Mutating a nanobody against a COQ10 START domain protein

The target was the coenzyme Q-binding protein COQ10 START domain-containing protein from Cyanidiaceae.

Target sequence: MPVQVNTSIEILAPASVIWDILCDFERYPEWNALFSNIRGELALGATLTVELDSGWRGRRFRSKLTQLRTGNELTWERKLVFGWVFRGRHSFRIEPTTNGCLFTHTASFSGITADVFPSGRFRKRLLRDFEAFNHGLKSRAEQMARTDVPSPPAAE

Starting nanobody, numbered sequentially along its chain: QVQLQESGGGLVQAGGSLRLSCAGSGRLSDLAGAAWFRQAPGKEREFVSSIIIWIEITVYRDSVKGRFTIARDNAANAVYLQMNSLKPEDTAVYYCAANLNEDDLEYWGQGTQVTVSS

All structures and binding outcomes here were predicted by computer, not measured.

Round 1 made the mutation E102G in the binder's CDR3. The starting design had no reliable placement on the target, so Glu102 had no assignable partners. With E102G in place, predicted binding fell. The mutant was not reliably placed either, leaving no contacts to explain the drop, and the starting sequence remained the working design.

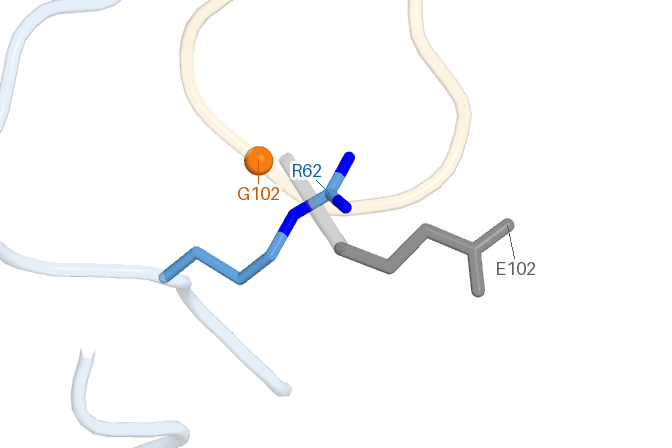
E102G near target Arg62, with the old side chain in gray, the new in orange and target residues in blue. In every panel, a dashed line is a polar contact in that particular model; only those that persist from model to model count as bonds in the text.

Round 2 tried D103Y at the neighboring Asp103, whose partners were equally uncertain. The mutant's predicted binding was roughly preserved. Its position on the target remained unresolved, and the mutation was not kept.

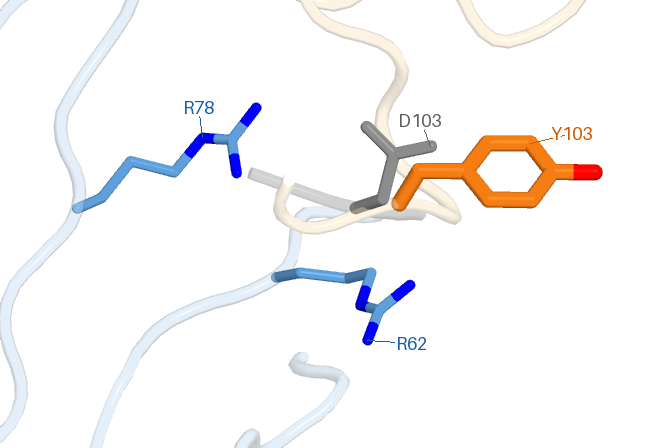
D103Y with target Arg62 and Arg78.

Round 3 moved to CDR2 with V59T, at a valine that had no defined contacts. Modelled binding with V59T held about steady. Thr59 lay against the target's helical residues Ile112 and Val116. Threonine has nearly the shape of valine, which may be why the exchange mattered little. Val59 stayed.

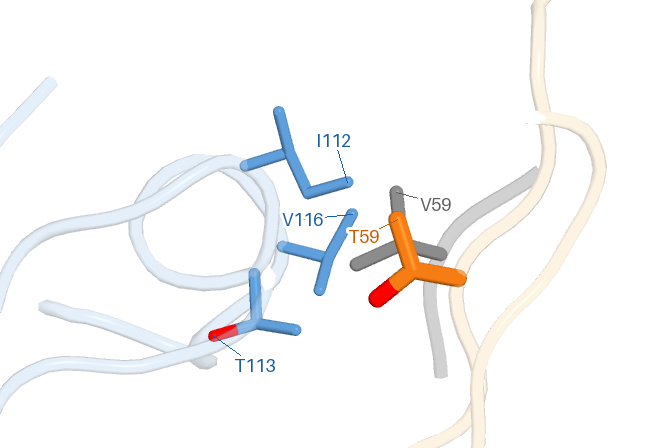
V59T with target Ile112, Thr113 and Val116.

Round 4 reversed a charge in CDR3 with E106R, again at a residue without known partners. This mutation was predicted to strengthen binding. Arg106 hydrogen-bonded to the backbone of target Val81 and rested against Val81 and Phe82. Arginine probably suited this loop because its long side chain can cover nonpolar groups while donating a hydrogen bond, which glutamate cannot donate. The mutant became the working design.

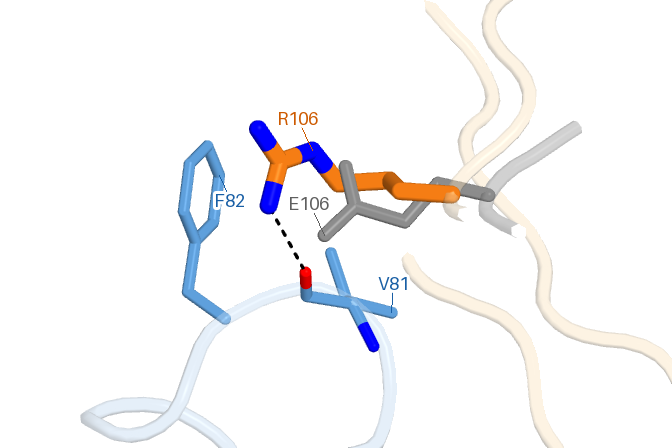
E106R with target Val81 and Phe82.

Round 5 combined V59Y, N99P and R106G. Binder Val59 had touched target Ile112 and Thr113, Asn99 had touched Leu80, and Arg106 had covered Val81 and Phe82. Both Asn99 and Arg106 had hydrogen-bonded to the Val81 backbone. Predicted engagement of the target waned sharply, and no dependable binding mode remained. Proline and glycine lack the side-chain donors for those bonds, and tyrosine may have crowded the helix, but the blame could not be divided. All three were discarded.

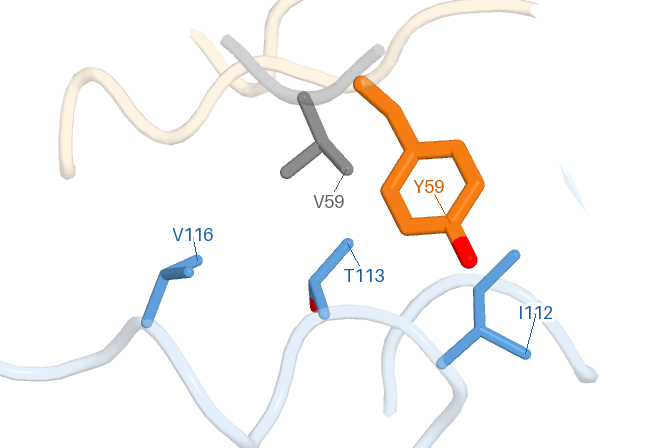
V59Y with target Ile112, Thr113 and Val116.

Round 6 used E102D to shorten binder Glu102, which in the working design formed a salt bridge with target Arg60. The variant came out near parity in predicted affinity. Asp102 gave up the bridge and hydrogen-bonded through its backbone to target Arg62, suggesting that the bridge was replaceable. Glu102 was retained.

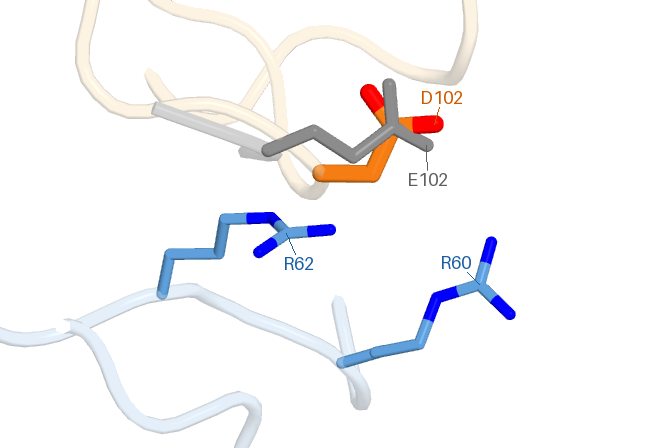
E102D with target Arg60 and Arg62.

Round 7 introduced D103Q where the backbone of binder Asp103 had hydrogen-bonded to target Arg78. With D103Q in place, predicted binding fell steeply. The binder could no longer be placed with confidence, and the mutation was dropped. Glutamine has the same backbone, so the aspartate side chain probably mattered, either by shaping CDR3 or by complementing the nearby target arginines.

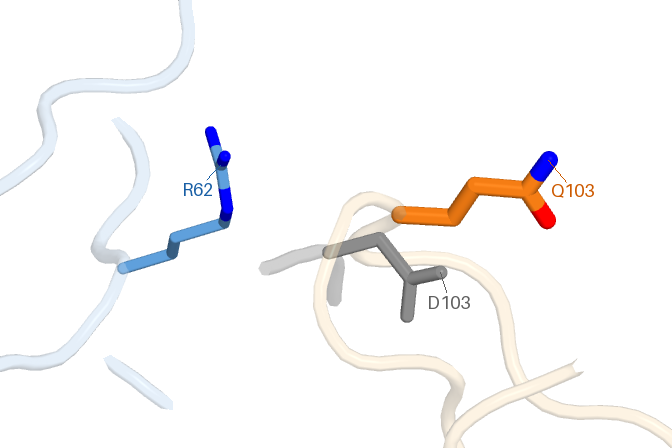
D103Q with target Arg62.

Round 8 tested A34Y in CDR1, where Ala34 had only grazed target Val81. The mutant's predicted binding was greatly diminished, and it had no settled orientation on the target. A large ring may not have fitted the space around the alanine, although so slight a contact offered little evidence. Ala34 stayed.

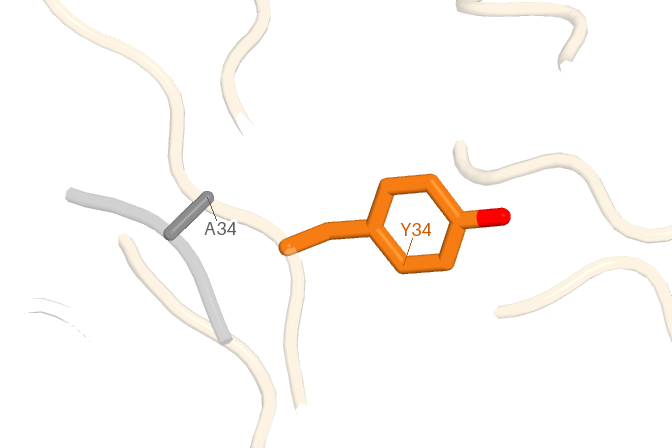
A34Y, with no target residue near enough to be drawn.

Round 9 revisited D103Y, now with Arg106 present and the Asp103 backbone bonded to target Arg78. Modelled binding with D103Y worsened, the complex became ill-defined, and the mutation was set aside. The same change had been neutral in round 2, perhaps because there was then no settled interface to disturb. Once one existed, both uncharged replacements for Asp103 were costly.

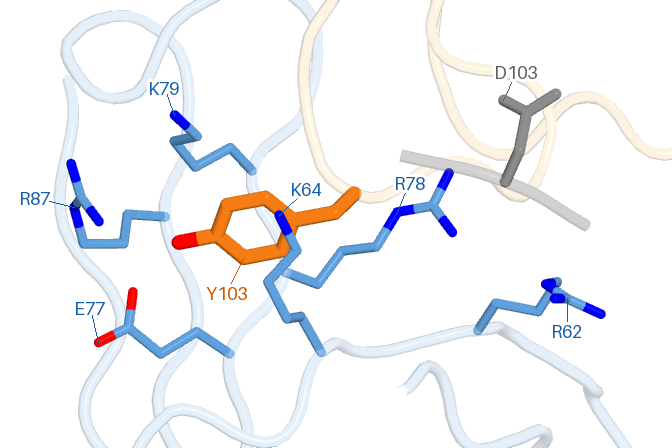
D103Y overlaid on the earlier design's pose, with target residues including Arg62, Arg78 and Lys79.

Round 10 brought together I57Y, N99T and L100V. Binder Ile57 had leaned on target Phe117 and Pro118, Asn99 had met Leu80 and the Val81 backbone, and the backbone of Leu100 had hydrogen-bonded to Arg78. Computed engagement of the target weakened greatly, with no trustworthy placement left. Two adjacent beta-branched residues may have distorted CDR3, or tyrosine may have been too bulky at position 57. None was tested alone, and none was kept.

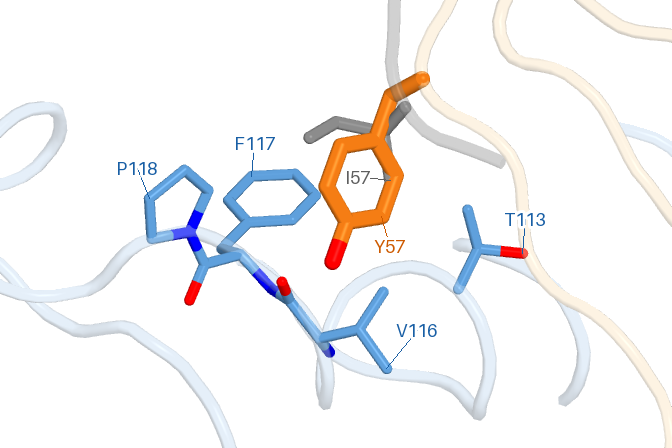
I57Y overlaid on the earlier design's pose, with target Thr113, Val116, Phe117 and Pro118.

Round 11 made E102Y, again replacing the binder's salt-bridge partner for target Arg60. The result was approximate parity in predicted affinity. Tyr102 lay along Arg60 and hydrogen-bonded to it, while the backbone bond from binder Asp103 to target Arg78 disappeared. Gains and losses may have cancelled. Position 102 apparently did not need a charge, although the earlier glycine result hinted that having a side chain helped. The working design was unchanged.

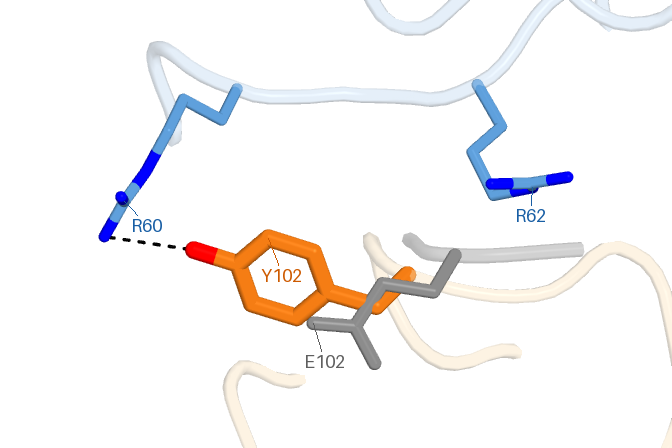
E102Y with target Arg60 and Arg62.

Round 12 tried L100R at the binder leucine whose backbone had bonded to target Arg78. With L100R in place, predicted binding dropped a long way, and no clear docking arrangement survived. A positive charge so close to Arg78 was plausibly repelled. Leu100 was retained.

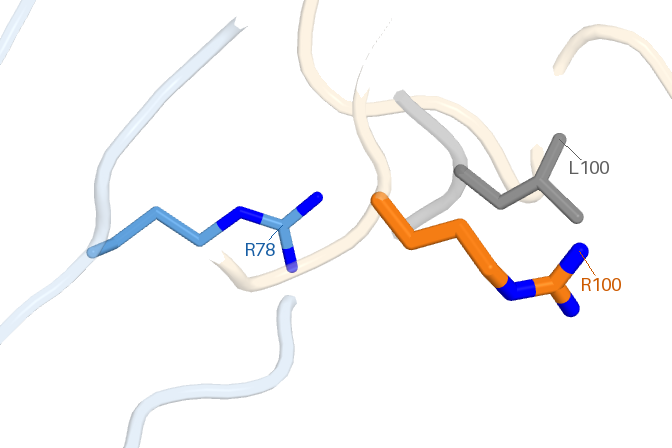
L100R overlaid on the earlier design's pose, with target Arg78.

Round 13 introduced N101D. Binder Asn101 had rested against target Arg60 and shared a backbone-to-backbone hydrogen bond with Arg62. The mutant's expected binding was severely diminished, and its placement became uncertain. The contacts did not explain this, since an acid might seem well suited to nearby arginines. The amide may have helped hold the loop in shape, and Asn101 stayed.

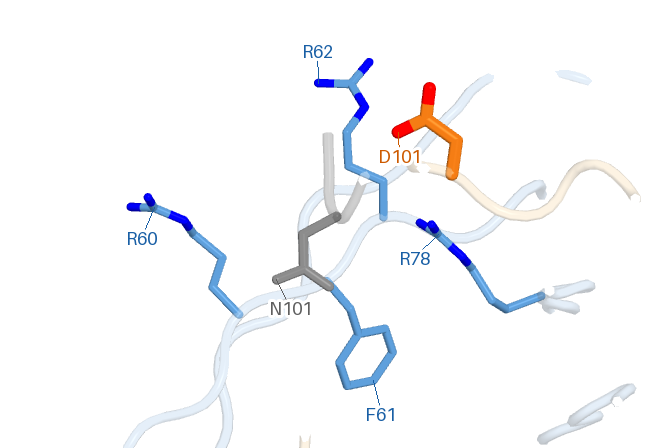
N101D overlaid on the earlier design's pose, with target Arg60, Phe61, Arg62 and Arg78.

Round 14 made W54F in CDR2, where Trp54 had lain against target Trp56 and Arg59. Modelled binding with W54F improved. Phe54 touched target Leu52, Arg59 and Phe61, although binder Asn101 lost its contacts with Arg60 and Arg62. The smaller ring seemed to fit among the hydrophobic side chains well enough to outweigh that loss. W54F joined E106R in the working design.

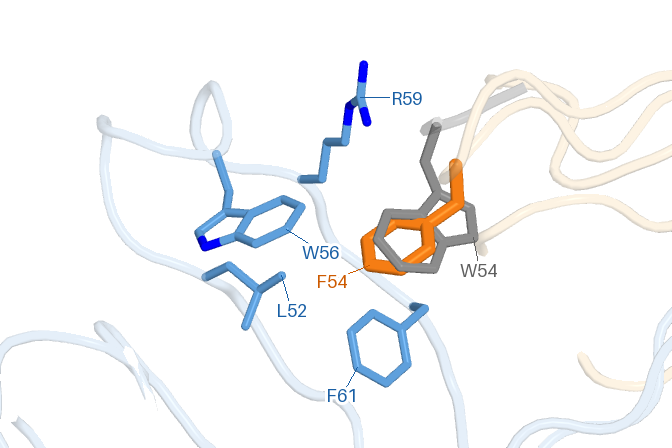
W54F with target Leu52, Trp56, Arg59 and Phe61.

Round 15 combined A32D, I57T and N99S. Binder Ala32 had just brushed target Arg78 and Leu80, Ile57 had touched Thr113, Phe117 and Pro118, and Asn99 had contacted Leu80 and hydrogen-bonded to the Val81 backbone. Together, the mutations were predicted to strengthen binding greatly, and all three entered the working design.

Asp32 formed a salt bridge with target Arg78 and pressed against Leu80. Thr57 sat against target Thr113, Val116 and Phe117, while Ser99 kept the asparagine's interactions with a smaller side chain. Binder Phe54 also gained contact with target Phe122. The new salt bridge was an attractive explanation, but no single mutation could be credited.

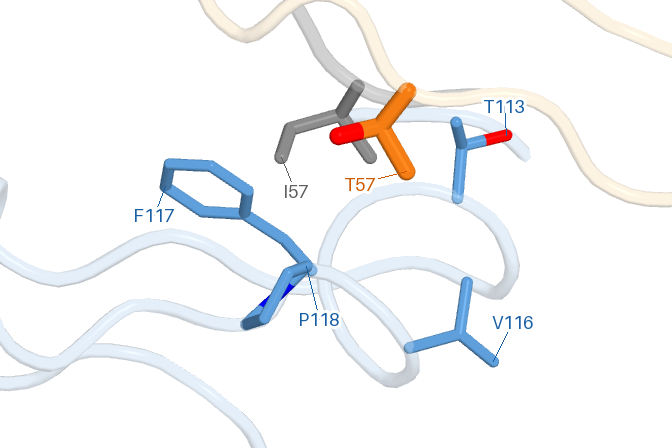
I57T with target Thr113, Val116, Phe117 and Pro118.

Round 16 tested F54L, I55R and D104H. Binder Phe54 had contacted target Arg59, Phe86 and Phe122, Ile55 had nestled among Phe86, Phe117 and Phe122, and Asp104 had hydrogen-bonded to Thr47. Predicted engagement of the target waned drastically, and the complex lost its definition. Burying arginine among phenylalanines was a likely cost, though losing the ring at 54 or the acid at 104 could also have contributed. The set was rejected.

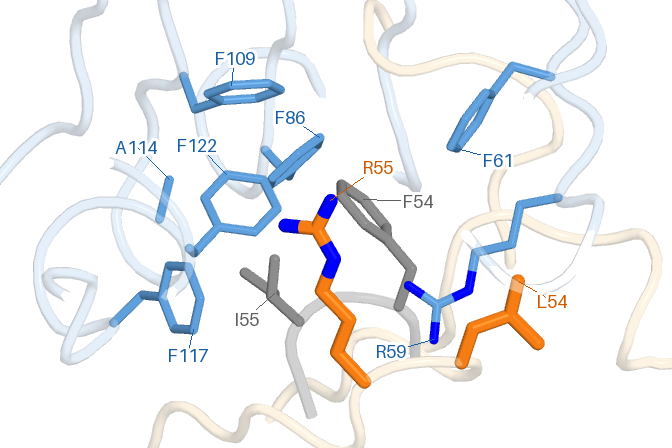
I55R and F54L overlaid on the earlier design's pose, with target residues including Arg59, Phe86, Phe117 and Phe122.

Round 17 made R106K at the binder arginine that had covered target Val81 and Phe82 and bonded to the Val81 backbone. The variant showed a large loss of predicted affinity. Lys106 kept both interactions with Val81 but no longer touched Phe82. Positive charge alone therefore seemed insufficient, and arginine's flat guanidinium group may have been the better partner for the aromatic ring. Arg106 stayed.

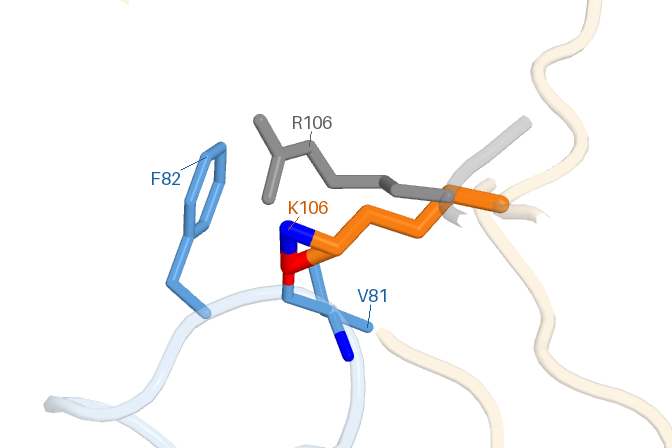
R106K with target Val81 and Phe82.

Round 18 introduced D30N in CDR1, where Asp30 had made no persistent contact with the target. With D30N in place, predicted binding rose. Asn30 had no lasting partner on the target either, so direct contacts did not explain the gain. The mutation was carried into the working design.

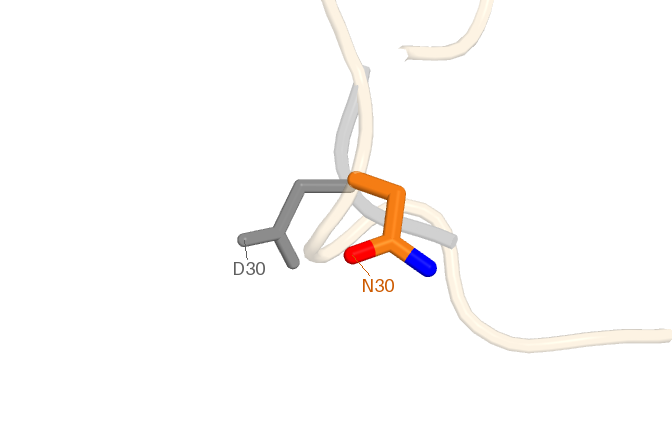
D30N, with no target residue near enough to be drawn.

The best design overall carried D30N, A32D, W54F, I57T, N99S and E106R. It was predicted to bind far better than the start, with a confidently modelled interface.

Final sequence: QVQLQESGGGLVQAGGSLRLSCAGSGRLSNLDGAAWFRQAPGKEREFVSSIIIFIETTVYRDSVKGRFTIARDNAANAVYLQMNSLKPEDTAVYYCAASLNEDDLRYWGQGTQVTVSS

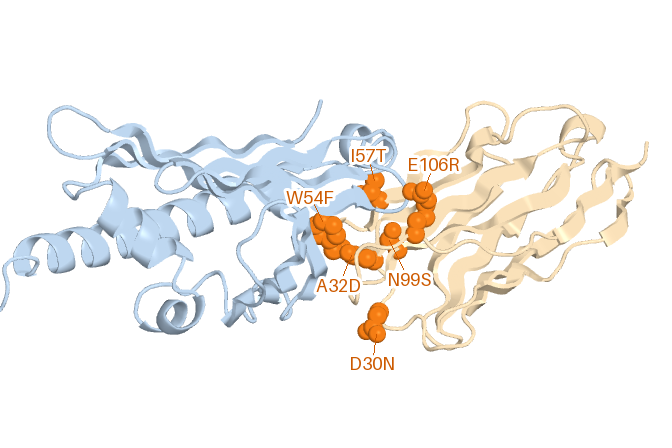
The whole final complex, with the target in pale blue, the binder in pale orange and side chains that differ from the start as orange spheres.

Taken together, the predictions favored a binder that covered the target's hydrophobic surface with closely fitting side chains. In CDR2, Phe54 and Ile55 met target Phe86 and Phe122, with phenylalanine preferred over tryptophan at 54. Binder Ile52 touched target Leu80 and Phe86, the compact Thr57 and Val59 lay along the stretch from Ile112 to Phe117, and Ser50 hydrogen-bonded to Thr113. Binder Ala35 and the framework aromatics Phe37, Phe47 and Trp108, none of which was varied, together covered target Val81, Phe82 and Trp84.

Among polar contacts, the predictions favored arginine at binder position 106 and a small hydrogen-bonding residue such as serine at 99, both directed at the target's Val81 backbone. The best design also had an acid at 32, which ended up bridging target Arg59 and Arg78, and a neutral amide at 30. Its CDR3 retained Leu100 and Asp103, with backbones bonded to target Arg78, along with Asn101, once again against Arg60, and Asp104, bonded to Thr47. Position 102 tolerated glutamate, aspartate or tyrosine.

The predictions disfavored tyrosine at binder position 34, arginine at 100, aspartate at 101, glycine at 102, glutamine or tyrosine at 103, and lysine at 106. A charge at 55 and large rings at 57 or 59 were also suspect, though these were tried only alongside other mutations.